# Rebuilding a nanobody's grip on a bacterial DUF1653 protein, round by round

The surface in question is a patch of β-strands with two characters. Its middle is greasy, with Leu22, Leu26, Leu28, Ile30 and Phe31 offering hydrophobic side chains. Around them sits a good deal of positive charge: Arg18, Arg23, Arg35, Lys38, Lys64 and Lys65. All of these belong to the target, a bacterial DUF1653 domain-containing protein. The binder is a nanobody, a single antibody domain that reaches its target mainly through three loops, CDR1, CDR2 and CDR3.

In the starting model, the nanobody lays Leu55, Tyr59, Phe99, Phe101 and Leu110 over the greasy middle, while its Glu114 forms a salt bridge with the target's Arg23. The structures and the binding outcomes described here were all computed from predicted models; nobody has measured them.

Each round changes one or more binder residues in the best design so far, called the parent. Residues are numbered sequentially along each chain shown, not by an antibody scheme.

The target sequence: MAYMHKNSKGESYYLHGRMVTLRGGLKLKIFYFARKPKGKDEIEAIPDGYKVVENKRTGLPMLKKAK

The starting nanobody: QVQLVESGGGLVQAGGSLRLSCAASGRTSSINLMGWFRQAQGKEREFVATITFNLDKIYYTNSVKGRFTISRDDATNTVYLQMNSLKPEDTAIYYCAAFRFLVNADSGGLRIIEYWGQGTQVTVSS

In silico complex, binder last:
Amino acid sequence: MAYMHKNSKGESYYLHGRMVTLRGGLKLKIFYFARKPKGKDEIEAIPDGYKVVENKRTGLPMLKKAK
Amino acid sequence: QVQLVESGGGLVQAGGSLRLSCAASGRTSSINLMGWFRQAQGKEREFVATITFNLDKIYYTNSVKGRFTISRDDATNTVYLQMNSLKPEDTAIYYCAAFRFLVNADSGGLRIIEYWGQGTQVTVSS
Repeated sequence: MAYMHKNSKGESYYLHGRMVTLRGGLKLKIFYFARKPKGKDEIEAIPDGYKVVENKRTGLPMLKKAK
Repeated sequence: QVQLVESGGGLVQAGGSLRLSCAASGRTSSINLMGWFRQAQGKEREFVATITFNLDKIYYTNSVKGRFTISRDDATNTVYLQMNSLKPEDTAIYYCAAFRFLVNADSGGLRIIEYWGQGTQVTVSS
């Protein structure tokens, strides 16, 4: 069950994570919010040490380190 | 729309230190990750050290751990690479790179946009 964040506009977003490989061999996990739970890559809770912030123009949520 | 300018390369003897700087300008507010990549003669470009902006997560390739330190200055959108205990194997062109991750919130589709500097030569003599 994906973690749900309701933004300042009343819109619900669901937390996901996926692995990406960048040029030069770097592999990292990126986090993103989607409008619906995708069934795959869902994350049930905000990882420790992170908080949700919103893009002030669009209301799109994203994770940021909490300190 | 993002320009990256590297500086700080040069010739140094083994065991020495160099500090690389990369200043980002243009539409920088959407950059997700910046860092350093290098390419030695006859080899493919490899990642060296990167830092994610909102998550402040730092990644190093194994061969530089404990010797190189990446840092950033949010106010100036500048990323630094402090390179200590340099070895001849570190000789390469060092490129600054920035990445923007575009995720469609409806489809979950991901598009990665890359920006690259022109590179700065680091040469470590034995």

## Round 1: Asp56Glu + Leu102Asp

Asp56, in CDR2, rested against the target's Lys65. Leu102, in CDR3, had no steady contact with the target. One mutation lengthens an acidic side chain; the other swaps a greasy one for an acid.

The predicted effect was positive, and the double mutant became the new parent. Glu56 still sat against Lys65, and Asp102 still touched nothing steadily, so the contacts don't explain the gain. Added negative charge may simply suit a target this rich in lysine and arginine. The two mutations came together, so neither can claim the credit.

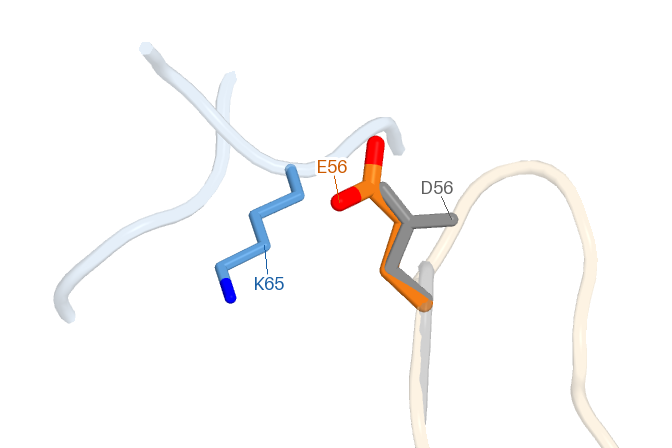
Close-up of Asp56Glu beside the target's Lys65, with the old side chain in gray, the new one in orange and the target in blue. In every panel, a dashed line is a polar contact in that particular model; the text follows the consensus of the predictions, so the two can differ.

## Round 2: Asn54Ile + Leu55Tyr + Leu110Pro

Asn54, in CDR2, touched the target's Lys64 and shared a backbone-to-backbone hydrogen bond with Lys65. Its neighbor Leu55 sat among Phe31, Tyr50 and Leu63. Leu110, in CDR3, covered Arg18 and Ile30.

This time the predicted effect was strongly negative, and the parent stayed as it was. Ile54 shifted to Met62 and lost the backbone bond, while Tyr55 kept only Tyr50. Pro110 held its old contacts and added Tyr32, but Phe101 lost Leu22 nearby. The missing hydrogen bond and the thinner hydrophobic contact probably both hurt, though the round can't divide the blame.

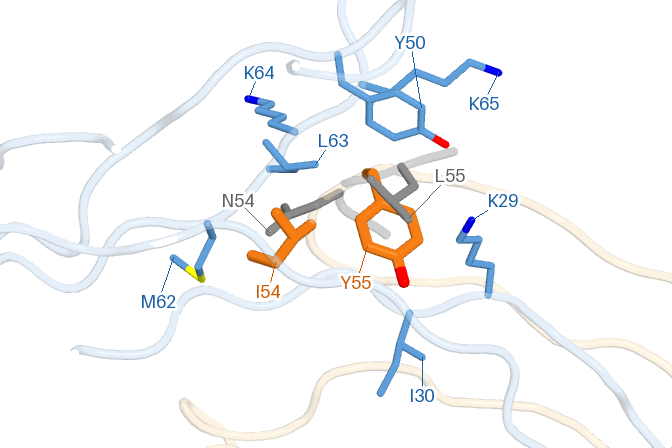
Close-up of Asn54Ile and Leu55Tyr, with target residues including Tyr50, Met62, Lys64 and Lys65.

## Round 3: Asn54Glu + Phe101Thr + Leu110Phe

Asn54 returned to the test with its Lys64 contact and its backbone bond to Lys65. Phe101, in CDR3, covered the target's Leu22 and Ile30, and Leu110 again lay on Arg18 and Ile30.

The predicted effect was negative by a wide margin, leaving the parent unchanged. Glu54 kept the old contacts and gained Met62. Phe110 also reached further, to Val20 and Tyr32. Thr101, however, kept only Ile30, and Leu33 in CDR1 let go of Leu22. A small, partly polar threonine is probably a poor stand-in for phenylalanine on a greasy surface, but that remains a suspicion with three mutations in play.

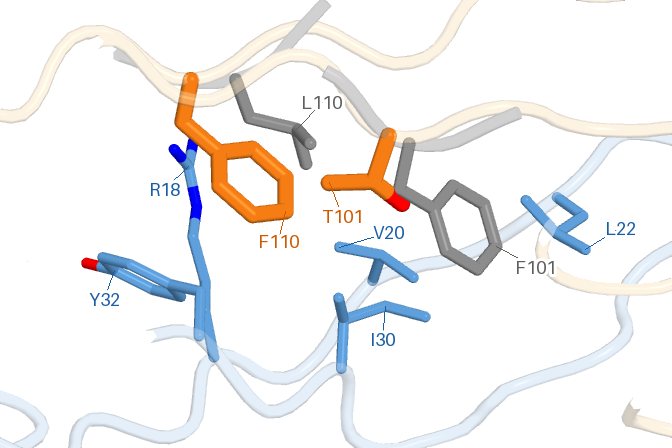
Close-up of Phe101Thr and Leu110Phe, with the target's Arg18, Val20, Leu22, Ile30 and Tyr32.

## Round 4: Glu114Tyr

Glu114, near the end of CDR3, made the salt bridge with the target's Arg23. Tyrosine is larger and aromatic but carries no negative charge.

The model predicted a negative effect, and Glu114 stayed in the parent. Tyr114 still lay against Arg23, but without the salt bridge. Asp106, elsewhere in CDR3, also lost its backbone hydrogen bond to Lys38. As this was a single mutation, the likeliest reading is that Arg23 is better served by an opposite charge than by an aromatic ring.

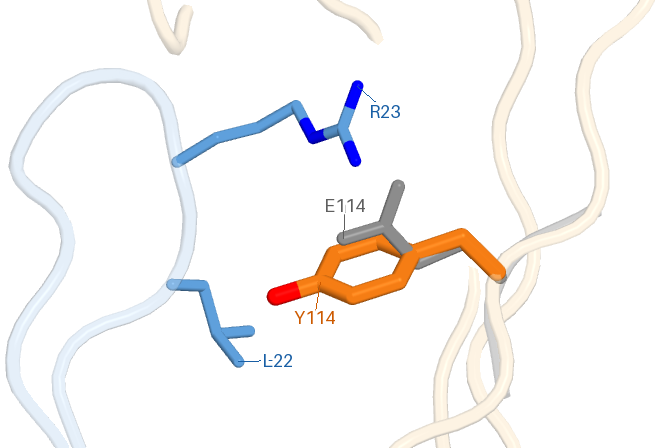
Close-up of Glu114Tyr, with the target's Leu22 and Arg23.

## Round 5: Tyr59Phe

Tyr59, in CDR2, lay across the target's Leu26 and Leu28. Phenylalanine keeps the ring and drops only the hydroxyl.

The predicted effect was neutral, so the parent kept its tyrosine. Phe59 covered the same two leucines. The ring apparently does the work here, and the hydroxyl seems to matter little.

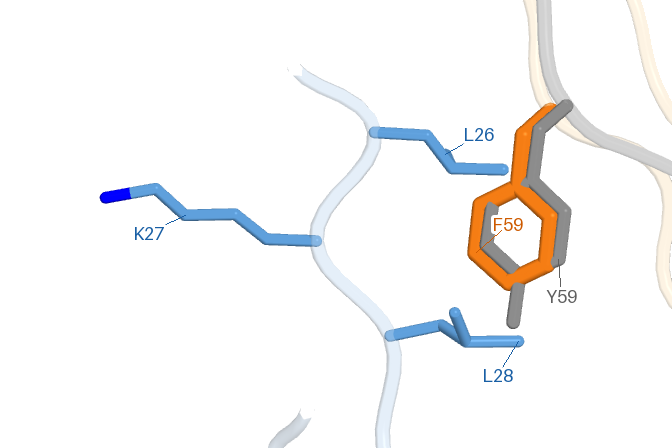
Close-up of Tyr59Phe, with the target's Leu26, Lys27 and Leu28.

## Round 6: Gly108His

Gly108, in CDR3, has no side chain to offer. Its one contact was a backbone hydrogen bond to the target's Arg18.

Here the predicted effect was positive, and His108 was carried forward. It kept the bond to Arg18 and settled among His16, Tyr32, Ala34 and Lys38. Its side chain also formed hydrogen bonds with Tyr32 and with the backbone of Lys36. Asp106 lost its bond to Lys38 in exchange. The probable reason is that a ring able to hydrogen-bond now fills a spot the glycine left empty.

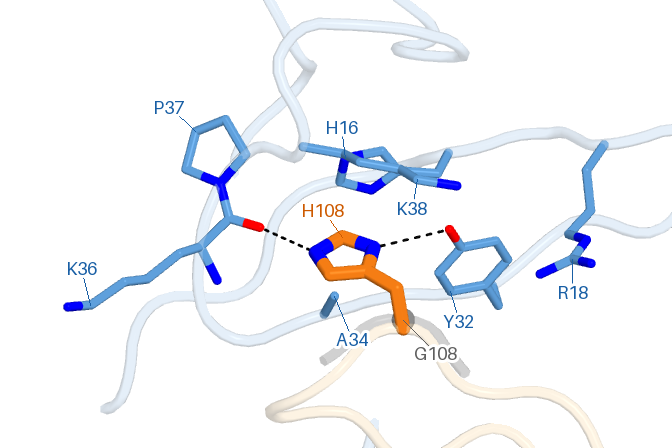
Close-up of Gly108His, with target residues including His16, Arg18, Tyr32, Lys36 and Lys38.

## Round 7: Asn54Thr + Phe101Trp + Val103Arg

In the parent, Asn54 still held Lys64 and Lys65, and Phe101 still covered Leu22 and Ile30. Val103, in CDR3, leaned on the target's Tyr32.

The change carried a large negative predicted effect, and the parent was kept. Thr54 did well on paper, keeping the old contacts and adding a side-chain hydrogen bond to the backbone of Leu63. Trp101 lost Leu22, and Arg103 touched Tyr32 and Leu60. His108 meanwhile gave up its contact with His16 and its bond to Tyr32. Bringing a positive charge to an already basic surface may be part of the trouble, but the round doesn't isolate it.

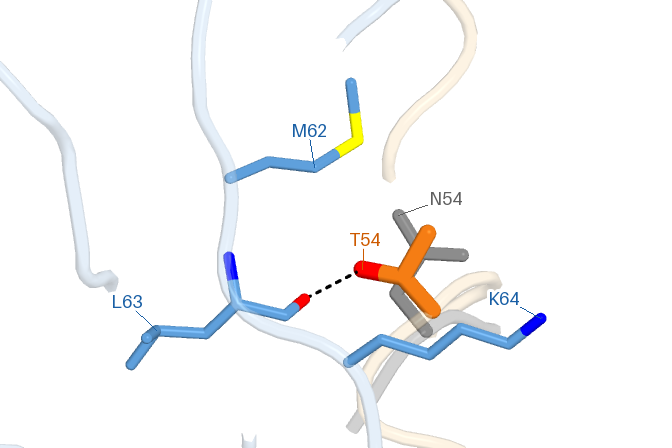
Close-up of Asn54Thr, with the target's Met62, Leu63 and Lys64.

## Round 8: Phe99Arg + Val103Leu

Phe99, in CDR3, rested on the target's Leu22, and Val103 on Tyr32.

The outcome was a strongly negative predicted effect, so both original residues stayed. The nanobody was modelled in a different position, and neither Arg99 nor Leu103 made steady contact with the target. Arginine in place of a ring that faced a leucine is the likelier culprit, though the two mutations were never separated.

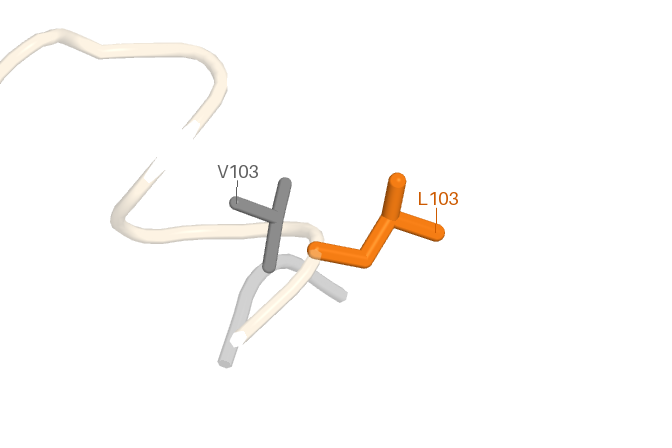
Close-up of Val103Leu, with the old binder laid onto the new pose and no target residue close enough to be drawn.

## Round 9: Ala105Pro

Ala105, in CDR3, was joined to the target's Arg35 by a backbone-to-backbone hydrogen bond.

No real change was predicted, and the parent kept its alanine. Pro105 preserved the bond to Arg35 and added a contact with Leu60. That extra touch of greasy surface was apparently worth little by itself.

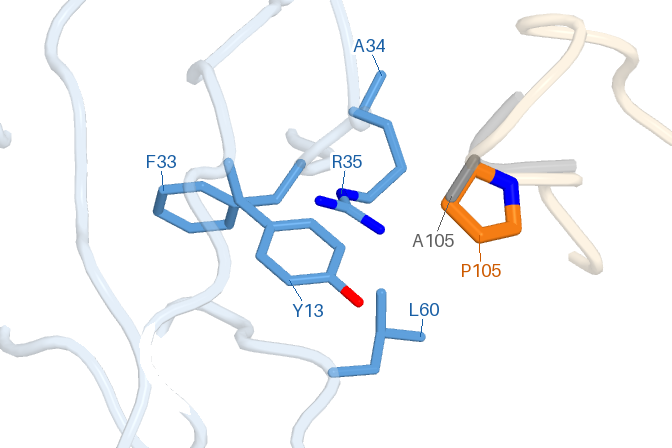
Close-up of Ala105Pro, with target residues including Phe33, Arg35 and Leu60.

## Round 10: Glu56Asp + Lys57Val + Leu110Asp

Glu56, gained in round 1, sat against Lys65. Lys57, also in CDR2, only grazed the target's Tyr50, and Leu110 covered Arg18 and Ile30.

A large negative effect was predicted, and the parent remained in place. The whole binder shifted. Asp56 was left with a faint touch on Lys64, Val57 still grazed Tyr50, and Asp110 had no steady contact. Asn54 and Ala105 both lost their backbone bonds, and the binder's Arg45 ended up close to the target's Arg23, like charge facing like. A charged group where leucine had covered Ile30 is a plausible cause, but not a proven one.

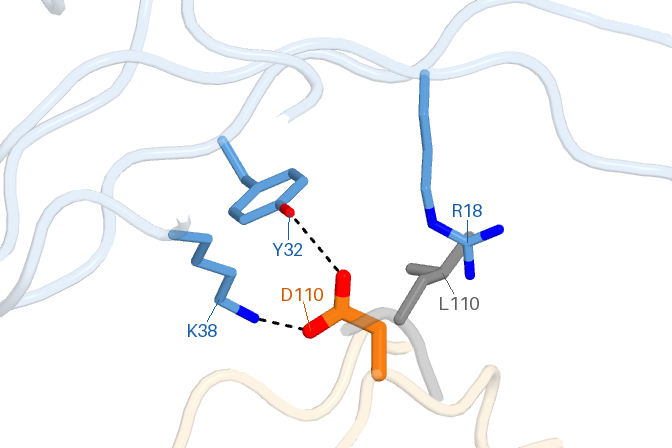
Close-up of Leu110Asp, with the old binder laid onto the new pose and the target's Arg18, Tyr32 and Lys38.

## Round 11: Asn54Ile + Ile113Thr

Asn54 still had its contact with Lys64 and its backbone bond to Lys65. Ile113, in CDR3, had no steady contact with the target.

The predicted effect was negative, and neither mutation was kept. Ile54 only brushed Leu63 and Lys65, and the backbone bond was gone, as in round 2. Thr113 touched nothing, as Ile113 had before it. Losing that bond is the likelier cause, although an indirect effect of Ile113Thr can't be excluded.

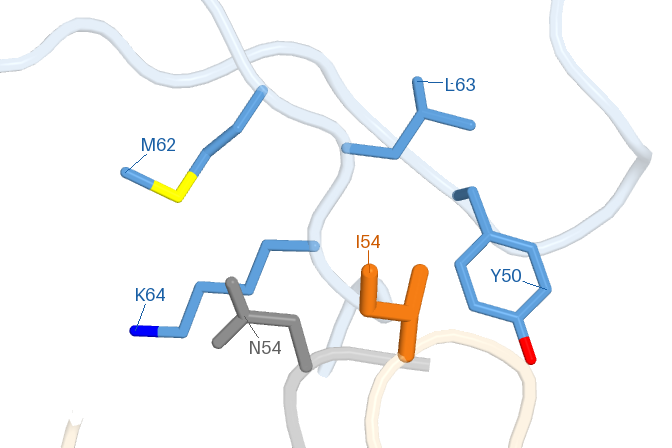
Close-up of Asn54Ile, with the target's Tyr50, Met62, Leu63 and Lys64.

## Round 12: His108Val

His108 had brought contacts with His16, Tyr32, Ala34 and Lys38, along with hydrogen bonds to Arg18, Tyr32 and Lys36. Valine is smaller, and its side chain can't form hydrogen bonds.

The predicted effect was strongly negative, and histidine stayed in the parent. Val108 kept only Tyr32 and Lys38, with none of the hydrogen bonds, and Phe101 lost Leu22. This single mutation suggests that the polar side of histidine matters here, not just its bulk.

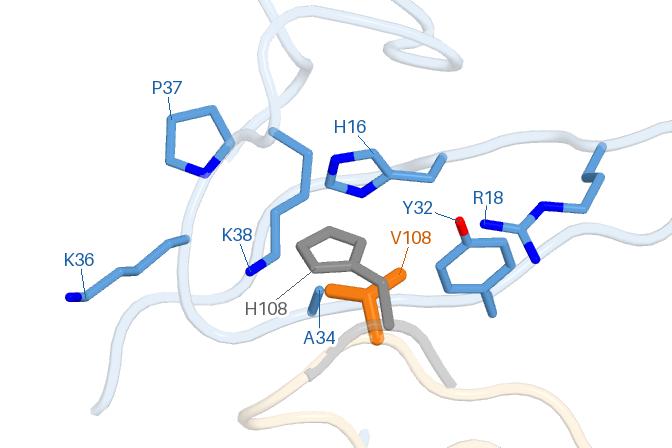
Close-up of His108Val, with target residues including His16, Arg18, Tyr32, Lys36 and Lys38.

## Round 13: Asn54Leu

Asn54 was tested alone this time, with the same contacts to Lys64 and Lys65.

The predicted effect was neutral, and asparagine remained. Leu54 kept the Lys64 contact and the backbone bond, and added Met62. Set beside the isoleucine rounds, this hints that the backbone bond counts for more than the polarity of the side chain.

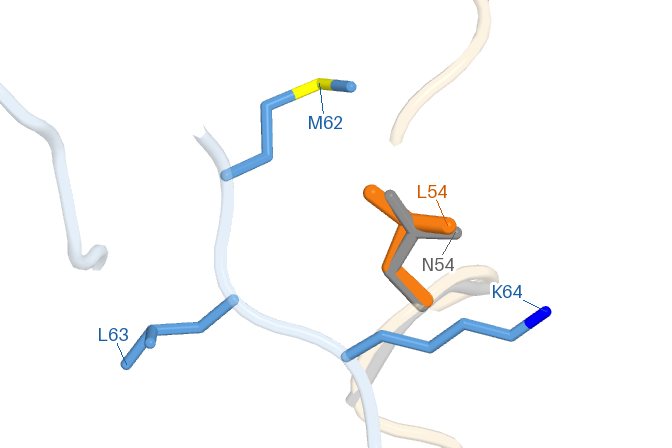
Close-up of Asn54Leu, with the target's Met62, Leu63 and Lys64.

## Round 14: Thr52Gln + Phe53Ile + Ala105Pro

Thr52, in CDR2, barely reached the target's Leu28, and its neighbor Phe53 had no steady contact. Ala105 held its backbone bond to Arg35, as in round 9.

The predicted effect was positive, and all three mutations entered the parent. Gln52 lay on Leu28, and its side chain formed a hydrogen bond with the backbone of Lys29. Ile53 still touched nothing. Pro105 kept its bond and reached Leu60. Leu33 moved from Leu22 to Leu28, Phe101 gained Leu28, and Phe37 lost Gly24. Since Ala105Pro had been neutral alone, the longer, polar Gln52 is a reasonable candidate for the gain, but no round tested it separately.

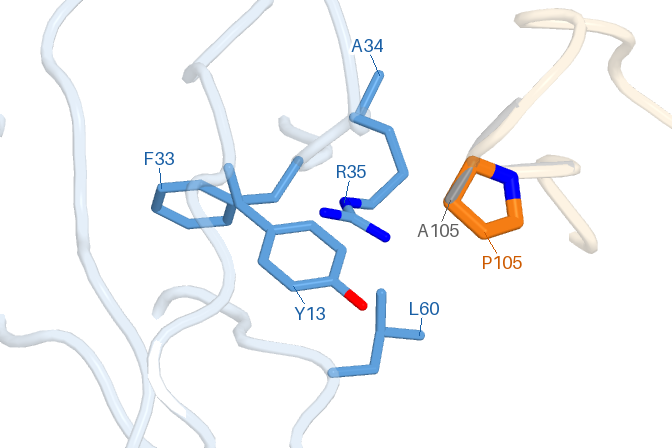
Close-up of Ala105Pro, with target residues including Phe33, Arg35 and Leu60.

## Round 15: Leu33Met + Leu55Ile + Leu110Val

Three binder leucines changed at once. Leu33 touched Leu28. Leu55 sat among Phe31, Tyr50 and Leu63, with a backbone hydrogen bond to Tyr50. Leu110 covered Arg18 and Ile30.

The prediction was a negative effect, and the leucines stayed. Met33 touched both Leu26 and Leu28, but Ile55 lost the bond to Tyr50, Val110 lost Ile30, and Phe101 lost Leu22. Valine's shorter side chain may explain the gap over Ile30; which change cost most is unknown.

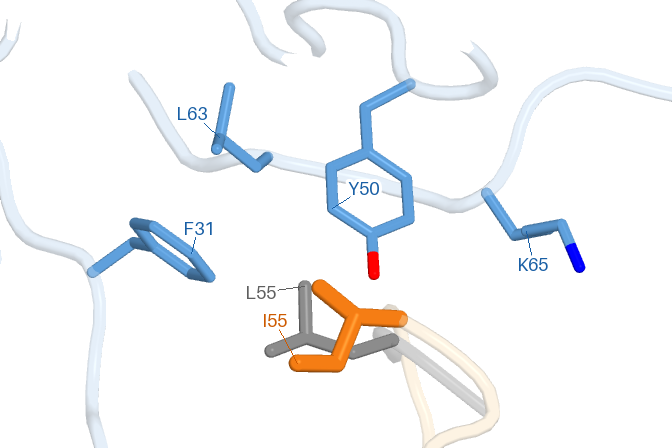
Close-up of Leu55Ile, with the target's Phe31, Tyr50, Leu63 and Lys65.

## Round 16: Tyr59Arg + Phe99Ala + Phe101Leu

Three aromatic residues were replaced together. Tyr59 covered Leu26 and Leu28, Phe99 covered Leu22, and Phe101 covered Leu22, Leu28 and Ile30.

The predicted effect was heavily negative, so the rings were retained. Arg59 kept only Leu28, Ala99 touched nothing steadily, and Leu101 kept only Ile30. His108 also lost His16 and its bond to Tyr32. The shared loss of broad, greasy side chains is the likely reason, with no way to rank the three.

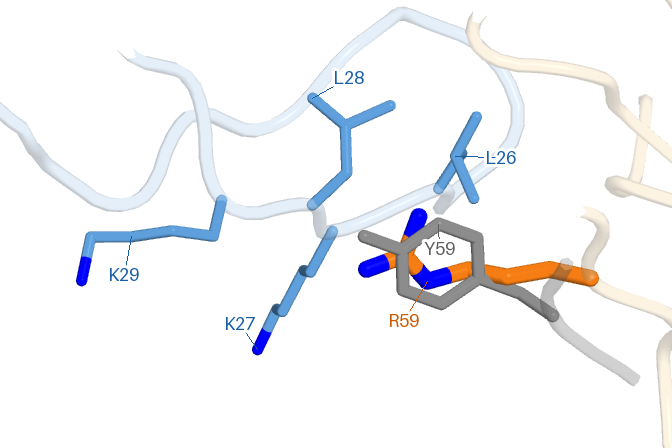
Close-up of Tyr59Arg, with the target's Leu26, Lys27, Leu28 and Lys29.

## Round 17: Lys57Val

Lys57 had no steady contact with the target in the current parent. Valine removes its positive charge.

The predicted effect was neutral, and lysine stayed. Val57 just grazed Tyr50, and Phe47 picked up a contact with Gly25. Position 57 seems to lie too far out to matter much.

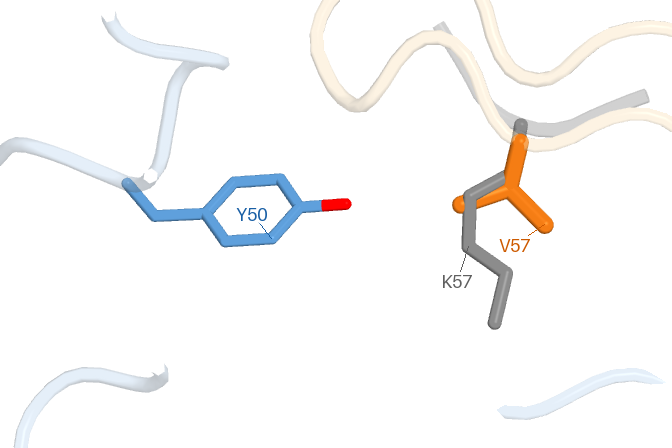
Close-up of Lys57Val, with the target's Tyr50.

## The best design

The best design is the parent that emerged from round 14. It carries Thr52Gln, Phe53Ile, Asp56Glu, Leu102Asp, Ala105Pro and Gly108His, and is predicted to be far better than the starting nanobody. The model of its interface is a confident one, though whether it binds is unknown.

The final nanobody: QVQLVESGGGLVQAGGSLRLSCAASGRTSSINLMGWFRQAQGKEREFVATIQINLEKIYYTNSVKGRFTISRDDATNTVYLQMNSLKPEDTAIYYCAAFRFDVNPDSHGLRIIEYWGQGTQVTVSS

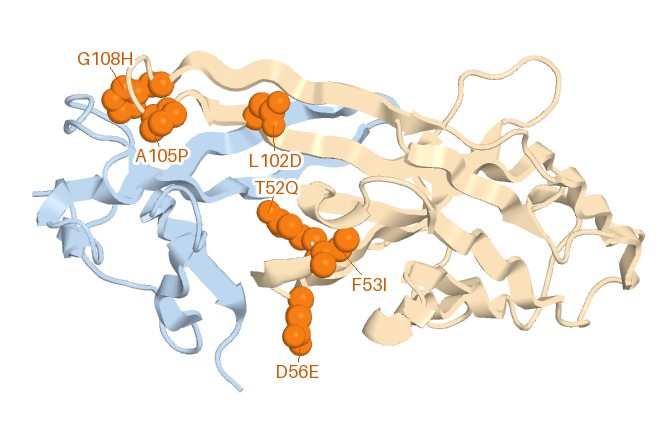
The whole final complex, with the target in pale blue, the binder in pale orange and the side chains that differ from the start as orange spheres.

## What this target wants from a binder

Over the target's greasy strands, the predictions favor broad hydrophobic side chains. Position 59 wants an aromatic ring, and tyrosine and phenylalanine serve equally well. Phenylalanine at 99 and 101 and leucine at 55 and 110 were never bettered, but their replacements were always tested in company, so the case for each is suggestive. The same caution applies to valine at 103.

Around the rim, the predictions favor matching the target's positive charge. Glu114 opposite Arg23 has the clearest support, since tyrosine alone did worse there. Acids at 56 and 102 came in with a gain, but their shares are unknown.

Position 108 has the strongest case of all: histidine improved on glycine, and valine undid much more than it offered. It wants a side chain with both bulk and hydrogen-bonding ability. Glutamine at 52 may help in a similar way, through the backbone of Lys29.

At 54, keeping the backbone bond to Lys65 appears to matter more than the side chain: leucine was tolerated, while isoleucine lost the bond in both its rounds. Positions 57 and 105 tolerated their single changes. What the predictions advise against is placing arginine or aspartate where the binder meets the greasy strands, or trimming several large hydrophobic residues at once.